Scientist: The target is a BrnT family toxin from Chloroflexota, possibly just one domain, and the site spans helices, strands and nearby loops.

The target sequence: MYYTTCRSEGDRSIALYVERLSWDEQCEDHIARHGVTFEEVEQAVGNLEYVRRSRGYYLTLGQTDAGRYLVVILDDEGDGVWHPVTARDMQRSERRLLRRKRS

The starting nanobody: QVQLQESGGGLVQPGGSLRLSCAASGSISSYIEMGWYRQTPGNQRELVATIYDGGGTDYADSLKGRFTISRENAENTVYLQMNSLKPEDTAIYYCKYITIKRGGRANDYWGQGTQVTVSS

Structure prediction before any mutation:
């Protein structure tokens, strides 16, 4: 169970409530193709630094315990349950976004 | 439901070029990720290129520089420009879309594949 305050679009701080991630074989396959483990996704969602709501999903930026920068695409299932659609390493532009949004 | 149709495959000589297209039809509210994979007999499908929402791209290391993935902003179409083709590029090429349906979970869609043959 996590209660995480992170940055969002427009320089706002928001609180994300994540009780658990719902996993299935499809999303595990998605992250494996990017060389990401489910443990790394769990860690990154517990250490979110930025979130942007997109049409139909949430793009989140966070770090693993080892400091690996990940993008995790989340779908909100409600009641604190989130589904990780996929995860990958941050692109250079996404890492620059985090540096500019540190405040 | 989403249906994907690849086109643009065929026979080409070494050093030649091909442009693959993948058009999506059906009810899609958004795309997260689009990509191209390829497969030779007896092997798993391997990633060729991915394009993300927002325009970022990733390529298989061995293919970087020869292949370019792109998409049209207002259309459900992704392209793979393949230049300097080699015989080892011979494969069936598949497109894949990861989408989010309205009110539902994300879904993977695969095309039926298009054959690319590079031979002298």
């Amino acid at each position: 169970m996590y209660y995480t305050t992170c940055r969002s679009e427009g320089d706002r701080s928001i609180a994300l409530y994540v009780e658990r991630l719902s996993w299935d074989e499809q999303c595990e396959d998605h992250i494996a193709r990017h060389g990401v483990t489910f443990e790394e996704v769990e860690q990154a969602v517990g250490n979110l630094e930025y979130v942007r709501r997109s049409r139909g999903y949430y793009l989140t930026l966070g770090q693993t315990d080892a400091g690996r920068y990940l993008v995790v695409i989340l779908d909100d299932e409600g009641d604190g349950v989130w589904h990780p659609v996929t995860a990958r390493d941050m692109q250079r532009s996404e890492r620059r976004l985090l540096r500019r949004k540190r405040s | 439901q989403v249906q994907l149709q690849e086109s643009g495959g065929g026979l080409v000589q070494p050093g030649g070029s091909l442009r693959l297209s993948c058009a999506a039809s059906g009810s899609i509210s958004s795309y997260i990720e689009m990509g191209w994979y390829r497969q030779t007999p007896g092997n798993q499908r391997e990633l060729v290129a991915t394009i993300y929402d927002g325009g970022g791209t990733d390529y298989a290391d061995s293919l970087k520089g020869r292949f370019t993935i792109s998409r049209e902003n207002a259309e459900n179409t992704v392209y793979l420009q393949m230049n300097s083709l080699k015989p080892e590029d011979t494969a069936i090429y598949y497109c894949k879309y990861i989408t989010i349906k309205r009110g539902g979970r994300a879904n993977d869609y695969w095309g039926q594949g298009t054959q690319v043959t590079v031979s002298s």

Numbering is sequential along each chain, with no antibody scheme. How should I read the results?

Colleague: Every structure and binding effect here is computed, not measured. Each variant is compared with the parent sequence, the best design so far. Edited residues are the binder's, and their partners are the target's.

Scientist: Take Y52N/D58N/I100V. In CDR2, Tyr52 rests against target His34 and Arg88, and Asp58 hydrogen-bonds to Gln91. Ile100 in CDR3 lies on Gly56 and Tyr57.

Colleague: It is a poorer predicted binder, with no reliable placement. Shrinking two packing side chains may cost useful surface.

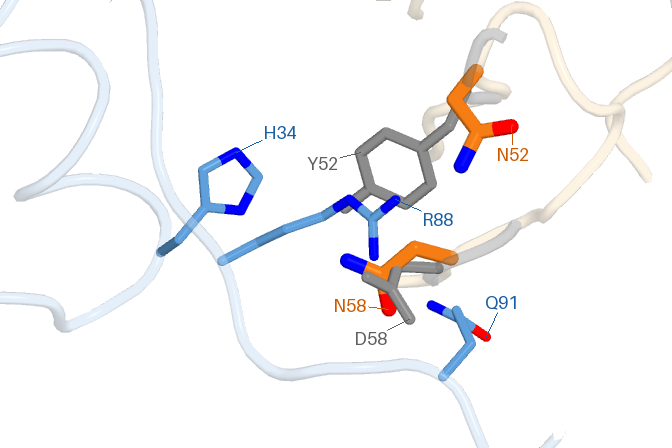
D58N/Y52N overlaid on the parent pose near His34, Arg88 and Gln91, with old side chains gray, new ones orange and target residues blue. Throughout, dashed lines are the polar contacts of just the one model drawn; the description keeps to bonds found in a majority of the models.

Scientist: What about S30G/D53Y? Ser30 in CDR1 hydrogen-bonds to the target's Arg55 backbone, and Asp53 in CDR2 bonds to and leans on Tyr57.

Colleague: That is predicted to bind much more weakly, and its pose is uncertain. Glycine lacks serine's hydroxyl and tyrosine adds bulk, so either could be responsible.

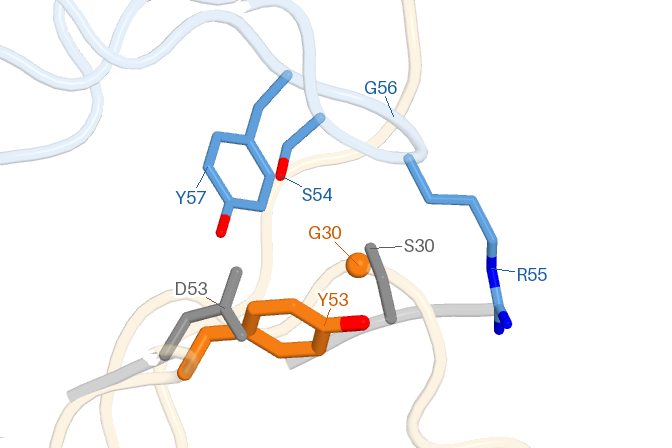
D53Y/S30G overlaid on the parent pose near target Arg55 and Tyr57.

Scientist: And I32Y/D58N/I98F? Ile32 in CDR1 sits against target Tyr57, Ile73 and Val85, Asp58 bonds to Gln91, and Ile98 in CDR3 touches His30.

Colleague: These edits are expected to hurt, and no clear binding mode emerges. Two rings may be too large for spaces that isoleucine fills.

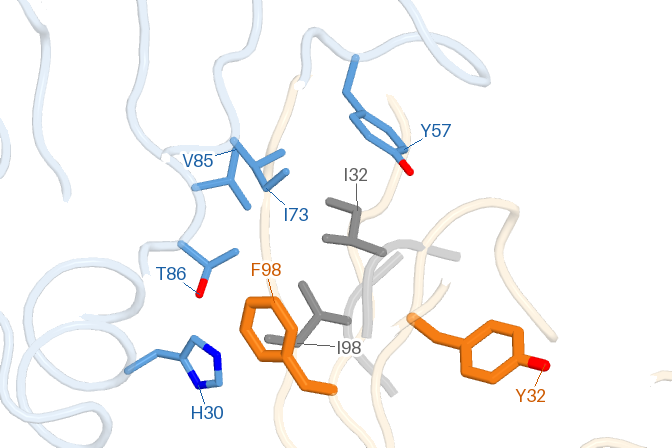
I98F/I32Y beside target His30, Tyr57, Ile73 and Val85.

Scientist: Consider Y31F/D58N/D108Q. Tyr31 in CDR1 grazes target Tyr57, Asp58 has its Gln91 bond, and Asp108 in CDR3 bonds to and rests on His30.

Colleague: This is a better predicted binder and becomes the parent sequence. Phe31 remains peripheral, and Asn58 only brushes His34. Gln108 lies against Gln26 and bonds to its backbone, while binder Glu33 gains hydrogen bonds to His30 and Thr86. That network may outweigh the lost contacts, though no edit is isolated.

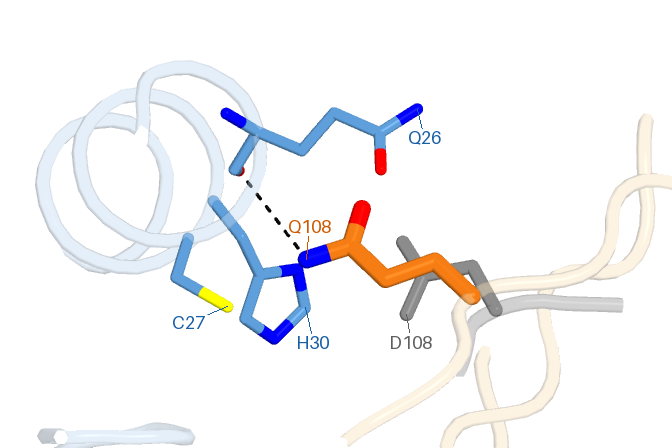
D108Q beside target Gln26, Cys27 and His30.

Scientist: How about E33H/I100S/G104R? Glu33 in CDR1 holds those new bonds, Ile100 now contacts target Tyr57, Asp75 and Val85, and Gly104 in CDR3 skims Asp75.

Colleague: It is a much poorer predicted binder, without a dependable pose. Removing both a hydrogen-bonding carboxylate and a hydrophobic side chain plausibly undermines the interface.

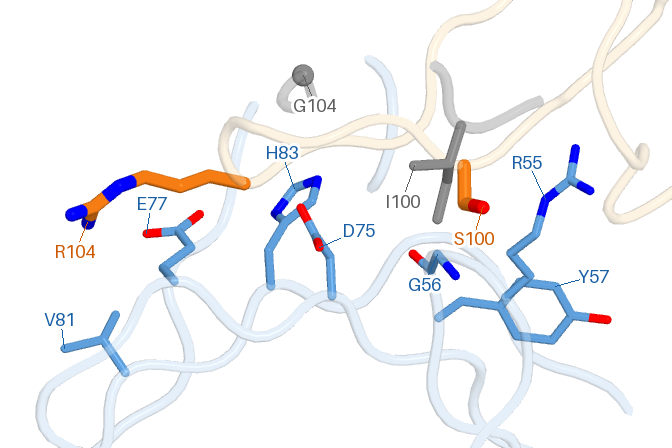
I100S/G104R overlaid on the parent pose near target Tyr57, Asp75 and Glu77.

Scientist: Take I32R/K96R/R105Y. Ile32 meets target Tyr57 and Ile73. In CDR3, Lys96 bonds to and lies along His30, while Arg105 hardly reaches Asp75.

Colleague: The combination is expected to hurt badly, and docking is unresolved. One suspect is Arg32, which would put a charge against a hydrophobic patch.

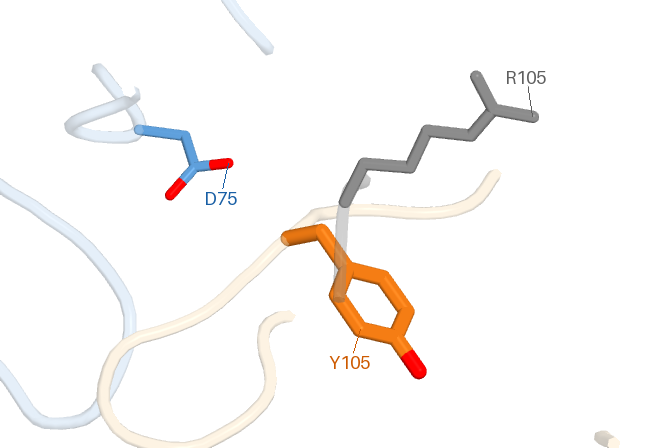
R105Y overlaid on the parent pose near target Asp75.

Scientist: What of S30G/Q108D? Ser30 bonds to the target's Arg55 backbone and touches Tyr57, and Gln108 engages Gln26.

Colleague: This pair is predicted to bind far more weakly, with no settled pose. Both variants containing Gly30 fare badly, which casts suspicion on it, but the shorter Asp108 may also miss Gln26.

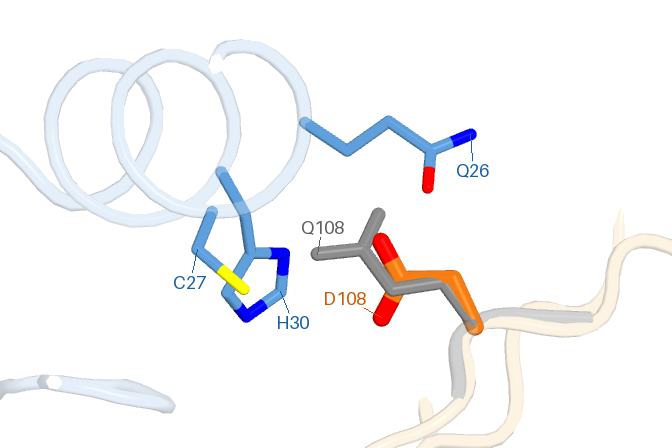
Q108D overlaid on the parent pose near target Gln26 and His30.

Scientist: And S29A/R105K? Ser29 in CDR1 has no lasting contact, and Arg105 only grazes target Asp75.

Colleague: Predicted binding is essentially unchanged, so the parent sequence stays. Ala29 finds no steady partner, and Lys105 brushes Asp24, Asp75 and Glu77. Keeping a positive charge near those acids probably makes the swap tolerable.

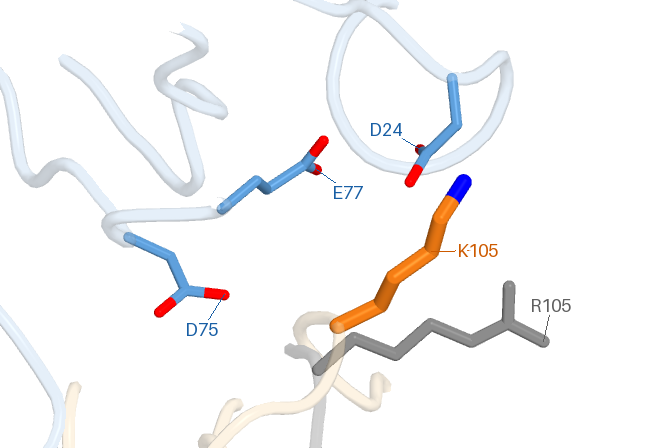
R105K beside target Asp24, Asp75 and Glu77.

Scientist: Consider S30M/K96Y/I100H. Ser30 bonds to the target's Arg55 backbone, Lys96 bonds to His30, and Ile100 covers Tyr57, Asp75 and Val85.

Colleague: The variant is a poorer predicted binder. Met30 and Tyr96 touch Arg55 and His30 respectively, without those hydrogen bonds. His100 bonds to Asp75 and the Gly56 backbone but leaves Val85, and binder Gln108 loses its bond to Gln26. The new polar contacts apparently fail to compensate.

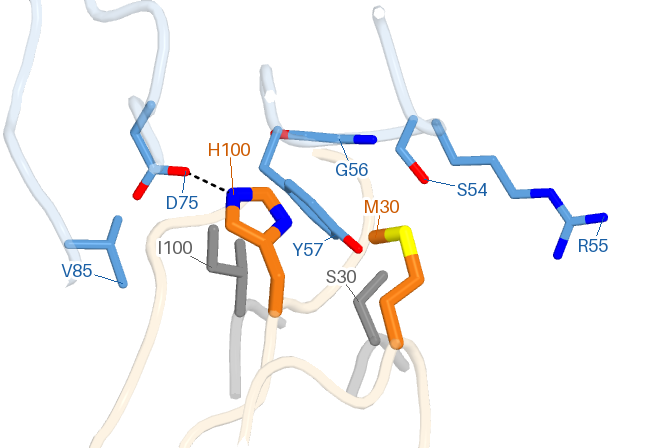
I100H/S30M beside target Arg55, Gly56, Tyr57, Asp75 and Val85.

Scientist: What about T50Y/Y52R in CDR2? Thr50 rests on target His34, and Tyr52 on Arg88.

Colleague: They are expected to hurt greatly, leaving the pose in doubt. Arg52 would face another positive charge in Arg88, and Tyr50 may crowd His34.

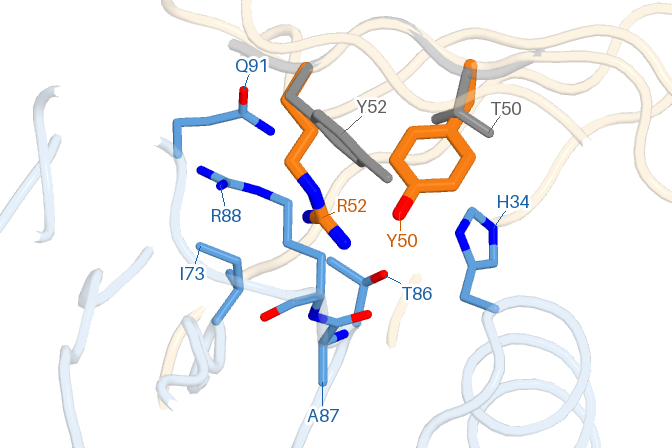
Y52R/T50Y overlaid on the parent pose near target His34 and Arg88.

Scientist: And G56Q/I100R? Binder Gly56 in CDR2 skims target Gln91, and Ile100 lies across Tyr57, Asp75 and Val85.

Colleague: That is a far poorer predicted binder, with no convincing placement. Despite nearby Asp75, arginine may suit this partly hydrophobic surface poorly, and glutamine could restrict the CDR2 turn.

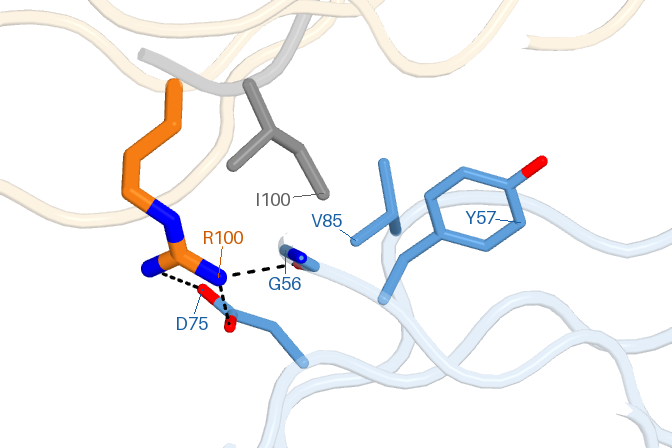
I100R beside target Tyr57, Asp75 and Val85.

Scientist: Take Y52D/D53Y. Tyr52 leans on target Arg88, and Asp53 hydrogen-bonds to Tyr57.

Colleague: It is predicted to bind much more tightly and becomes the parent sequence. Asp52 forms a salt bridge with Arg88 and touches Ile73. Tyr53 nestles against Ser54, Tyr57 and Ile73, bonding to the backbones of Tyr57 and Leu59. Binder Thr57 also gains a bond to Gln91. The exchange seems to put the acid by a positive charge and the ring on a packing surface. D53Y fares badly alongside S30G, so its context evidently matters.

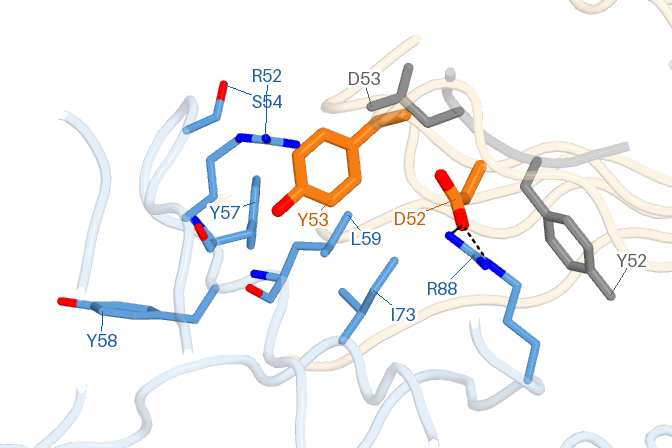
D53Y/Y52D beside target Ser54, Tyr57, Leu59, Ile73 and Arg88.

Scientist: How about E33Q/I100L? Glu33 bonds to target His30 and Thr86, and Ile100 contacts Tyr57 and Asp75.

Colleague: These are expected to hurt substantially, and no trustworthy pose appears. Both edits look conservative, so the charge at 33 or the branching at 100 may matter.

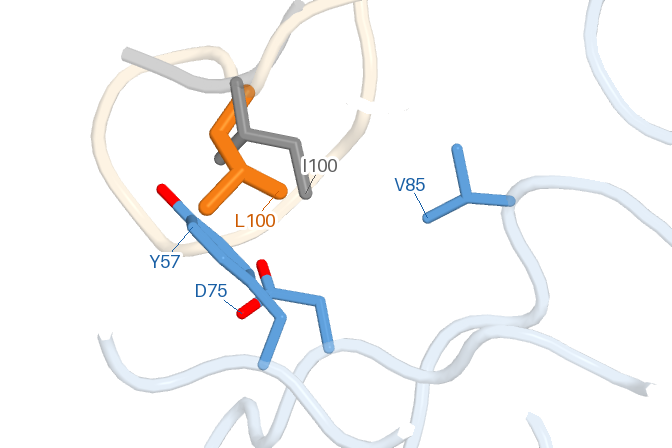
I100L overlaid on the parent pose near target Tyr57, Asp75 and Val85.

Scientist: Consider S30W/N58E. Ser30 now bonds to and touches target Tyr57, and Asn58 rests on Arg88.

Colleague: The result is a much poorer predicted binder. Trp30 spreads over Arg55, Gly56 and Tyr57 without a hydrogen bond. Glu58 bonds to His34 but sits near Asp89, where repulsion may offset the gain. Binder Tyr37 also loses its bond to His34.

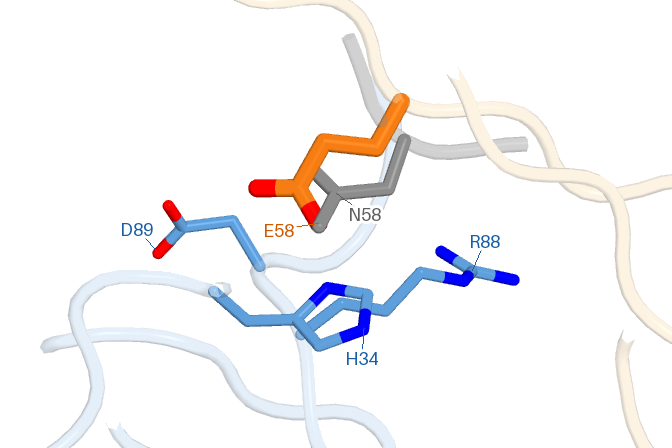
N58E beside target His34, Arg88 and Asp89.

Scientist: What of I32L/G54A? Ile32 contacts target Tyr57 and Ile73, while Gly54 in CDR2 just brushes Leu59.

Colleague: This variant is predicted to bind more tightly, and both edits enter the parent sequence. Leu32 keeps those partners and adds Val85, while Ala54 only grazes Arg52 and Leu59. Binder Ser30 shifts its bond to Arg55. Leucine may fill the hydrophobic patch better, though alanine could also steady the loop.

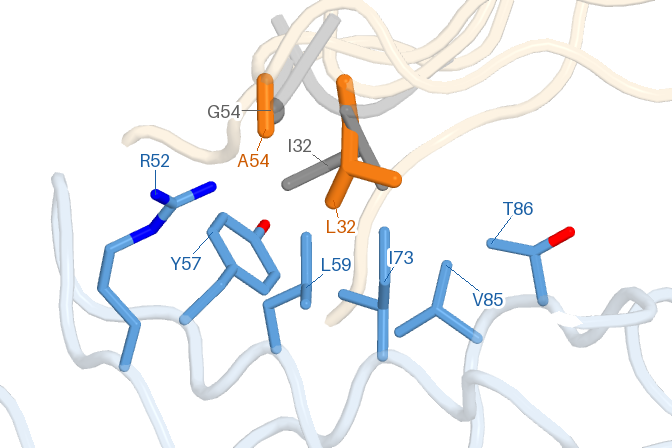
I32L/G54A beside target Arg52, Tyr57, Leu59, Ile73 and Val85.

Scientist: And Y53E/K101Y/Q108D? Tyr53 lies on target Tyr57 and Ile73, the backbone of Lys101 in CDR3 bonds to Tyr57, and Gln108 holds Gln26.

Colleague: They are expected to hurt severely, and the pose is undetermined. Glutamate would replace a ring with a charge beside Ile73, and Asp108 may again fall short of Gln26.

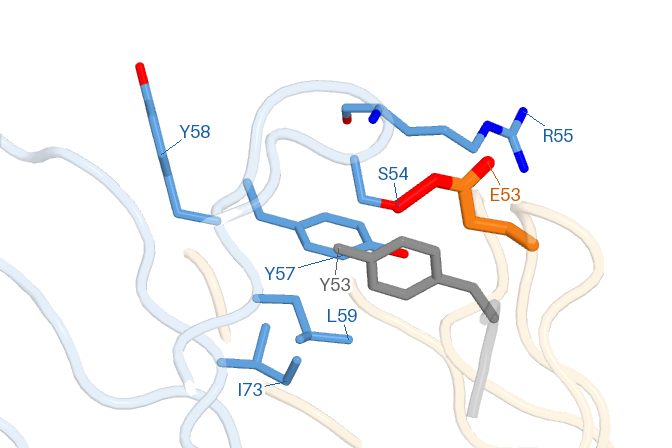
Y53E beside target Tyr57, Leu59 and Ile73.

Scientist: Take D52S/G104S. Asp52 pairs with target Arg88 and touches Ile73, and Gly104 barely meets Asp75.

Colleague: This is predicted to bind far more weakly, with no clear docking. Serine cannot keep the salt bridge, the likeliest cause, although CDR3 may also need glycine's flexibility.

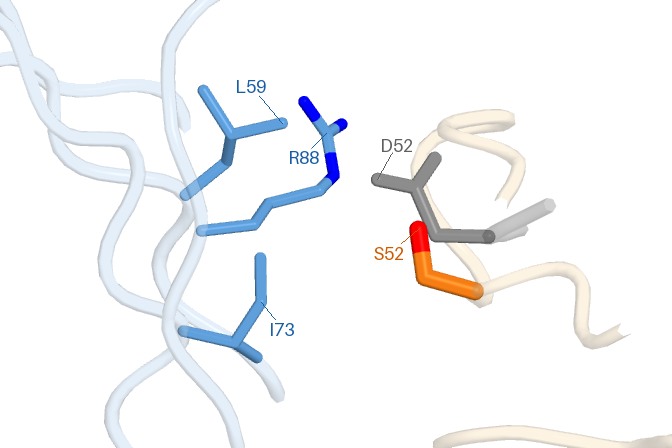
D52S beside target Leu59, Ile73 and Arg88.

Scientist: What about Y53S/A106S? Tyr53 covers target Tyr57 and Ile73, and Ala106 in CDR3 skims Tyr57 and Val85.

Colleague: It is a far poorer predicted binder. Ser53 bonds to Tyr57 and Ser106 to Gln26, but the ring's packing is gone. CDR3 also loses contacts, including the salt bridge that binder Arg105 makes with Asp24 in the parent sequence. Small polar groups seem a poor trade for that aromatic surface.

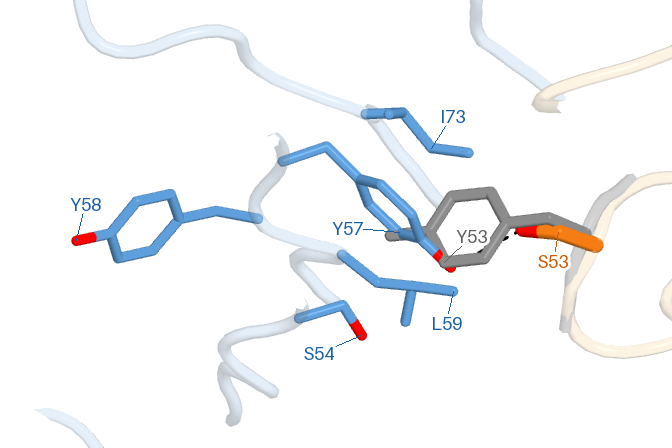
Y53S beside target Tyr57, Leu59 and Ile73.

Scientist: And D52H/A54P/I100V? Asp52 pairs with target Arg88, Ala54 grazes Arg52 and Leu59, and Ile100 rests on Arg55 and Tyr57.

Colleague: These edits are expected to hurt considerably. His52 hydrogen-bonds to Arg88 without a salt bridge, Pro54 has no steady partner, and Val100 keeps only Tyr57. Binder Tyr53 also leaves Ile73. Lost charge pairing and a proline-constrained loop could both contribute.

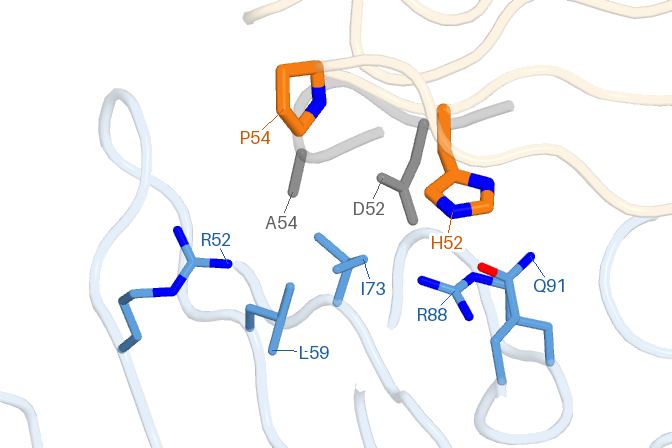
D52H/A54P beside target Arg52, Leu59, Ile73 and Arg88.

Scientist: Which design comes out best overall?

Colleague: The one carrying Y31F/I32L/Y52D/D53Y/G54A/D58N/D108Q. It is a far better predicted binder than the start, with a confidently modelled interface.

Its sequence: QVQLQESGGGLVQPGGSLRLSCAASGSISSFLEMGWYRQTPGNQRELVATIDYAGGTNYADSLKGRFTISRENAENTVYLQMNSLKPEDTAIYYCKYITIKRGGRANQYWGQGTQVTVSS

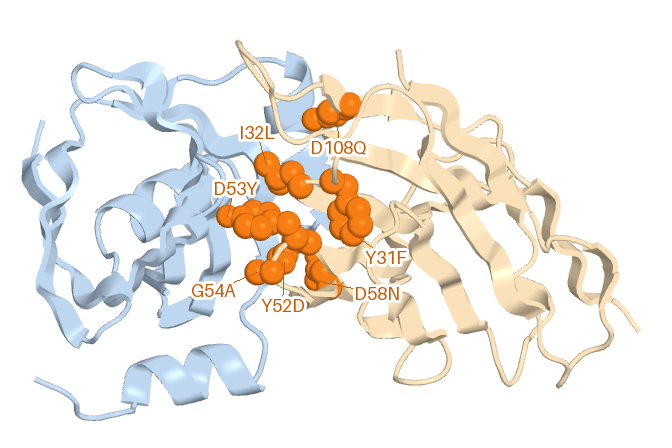
The whole final complex, with the target pale blue, the binder pale orange and side chains that differ from the start as orange spheres.

Scientist: So what does this target want from a binder?

Colleague: The predictions favor hydrophobic packing around target Tyr57, supplied by binder Leu32, Tyr53 and Ile100, with the first two also covering Ile73. They favor an acid at 52 facing Arg88, and a positive side chain at 105 near Asp24 and Glu77.

Polar contacts complete the modelled interface: binder Ser30 with Arg55, Glu33 with His30 and Thr86, Lys96 with His30, and Gln108 with Gln26. The binder's framework Tyr37 and Leu47 rest on His34.

The predictions disfavor variants that put charge on the hydrophobic patch, place arginine opposite Arg88 or glutamate near Asp89, shrink Tyr53, or replace Ser30, Glu33 or Ile100. Because the edits always come in groups, each single-position preference remains an inference.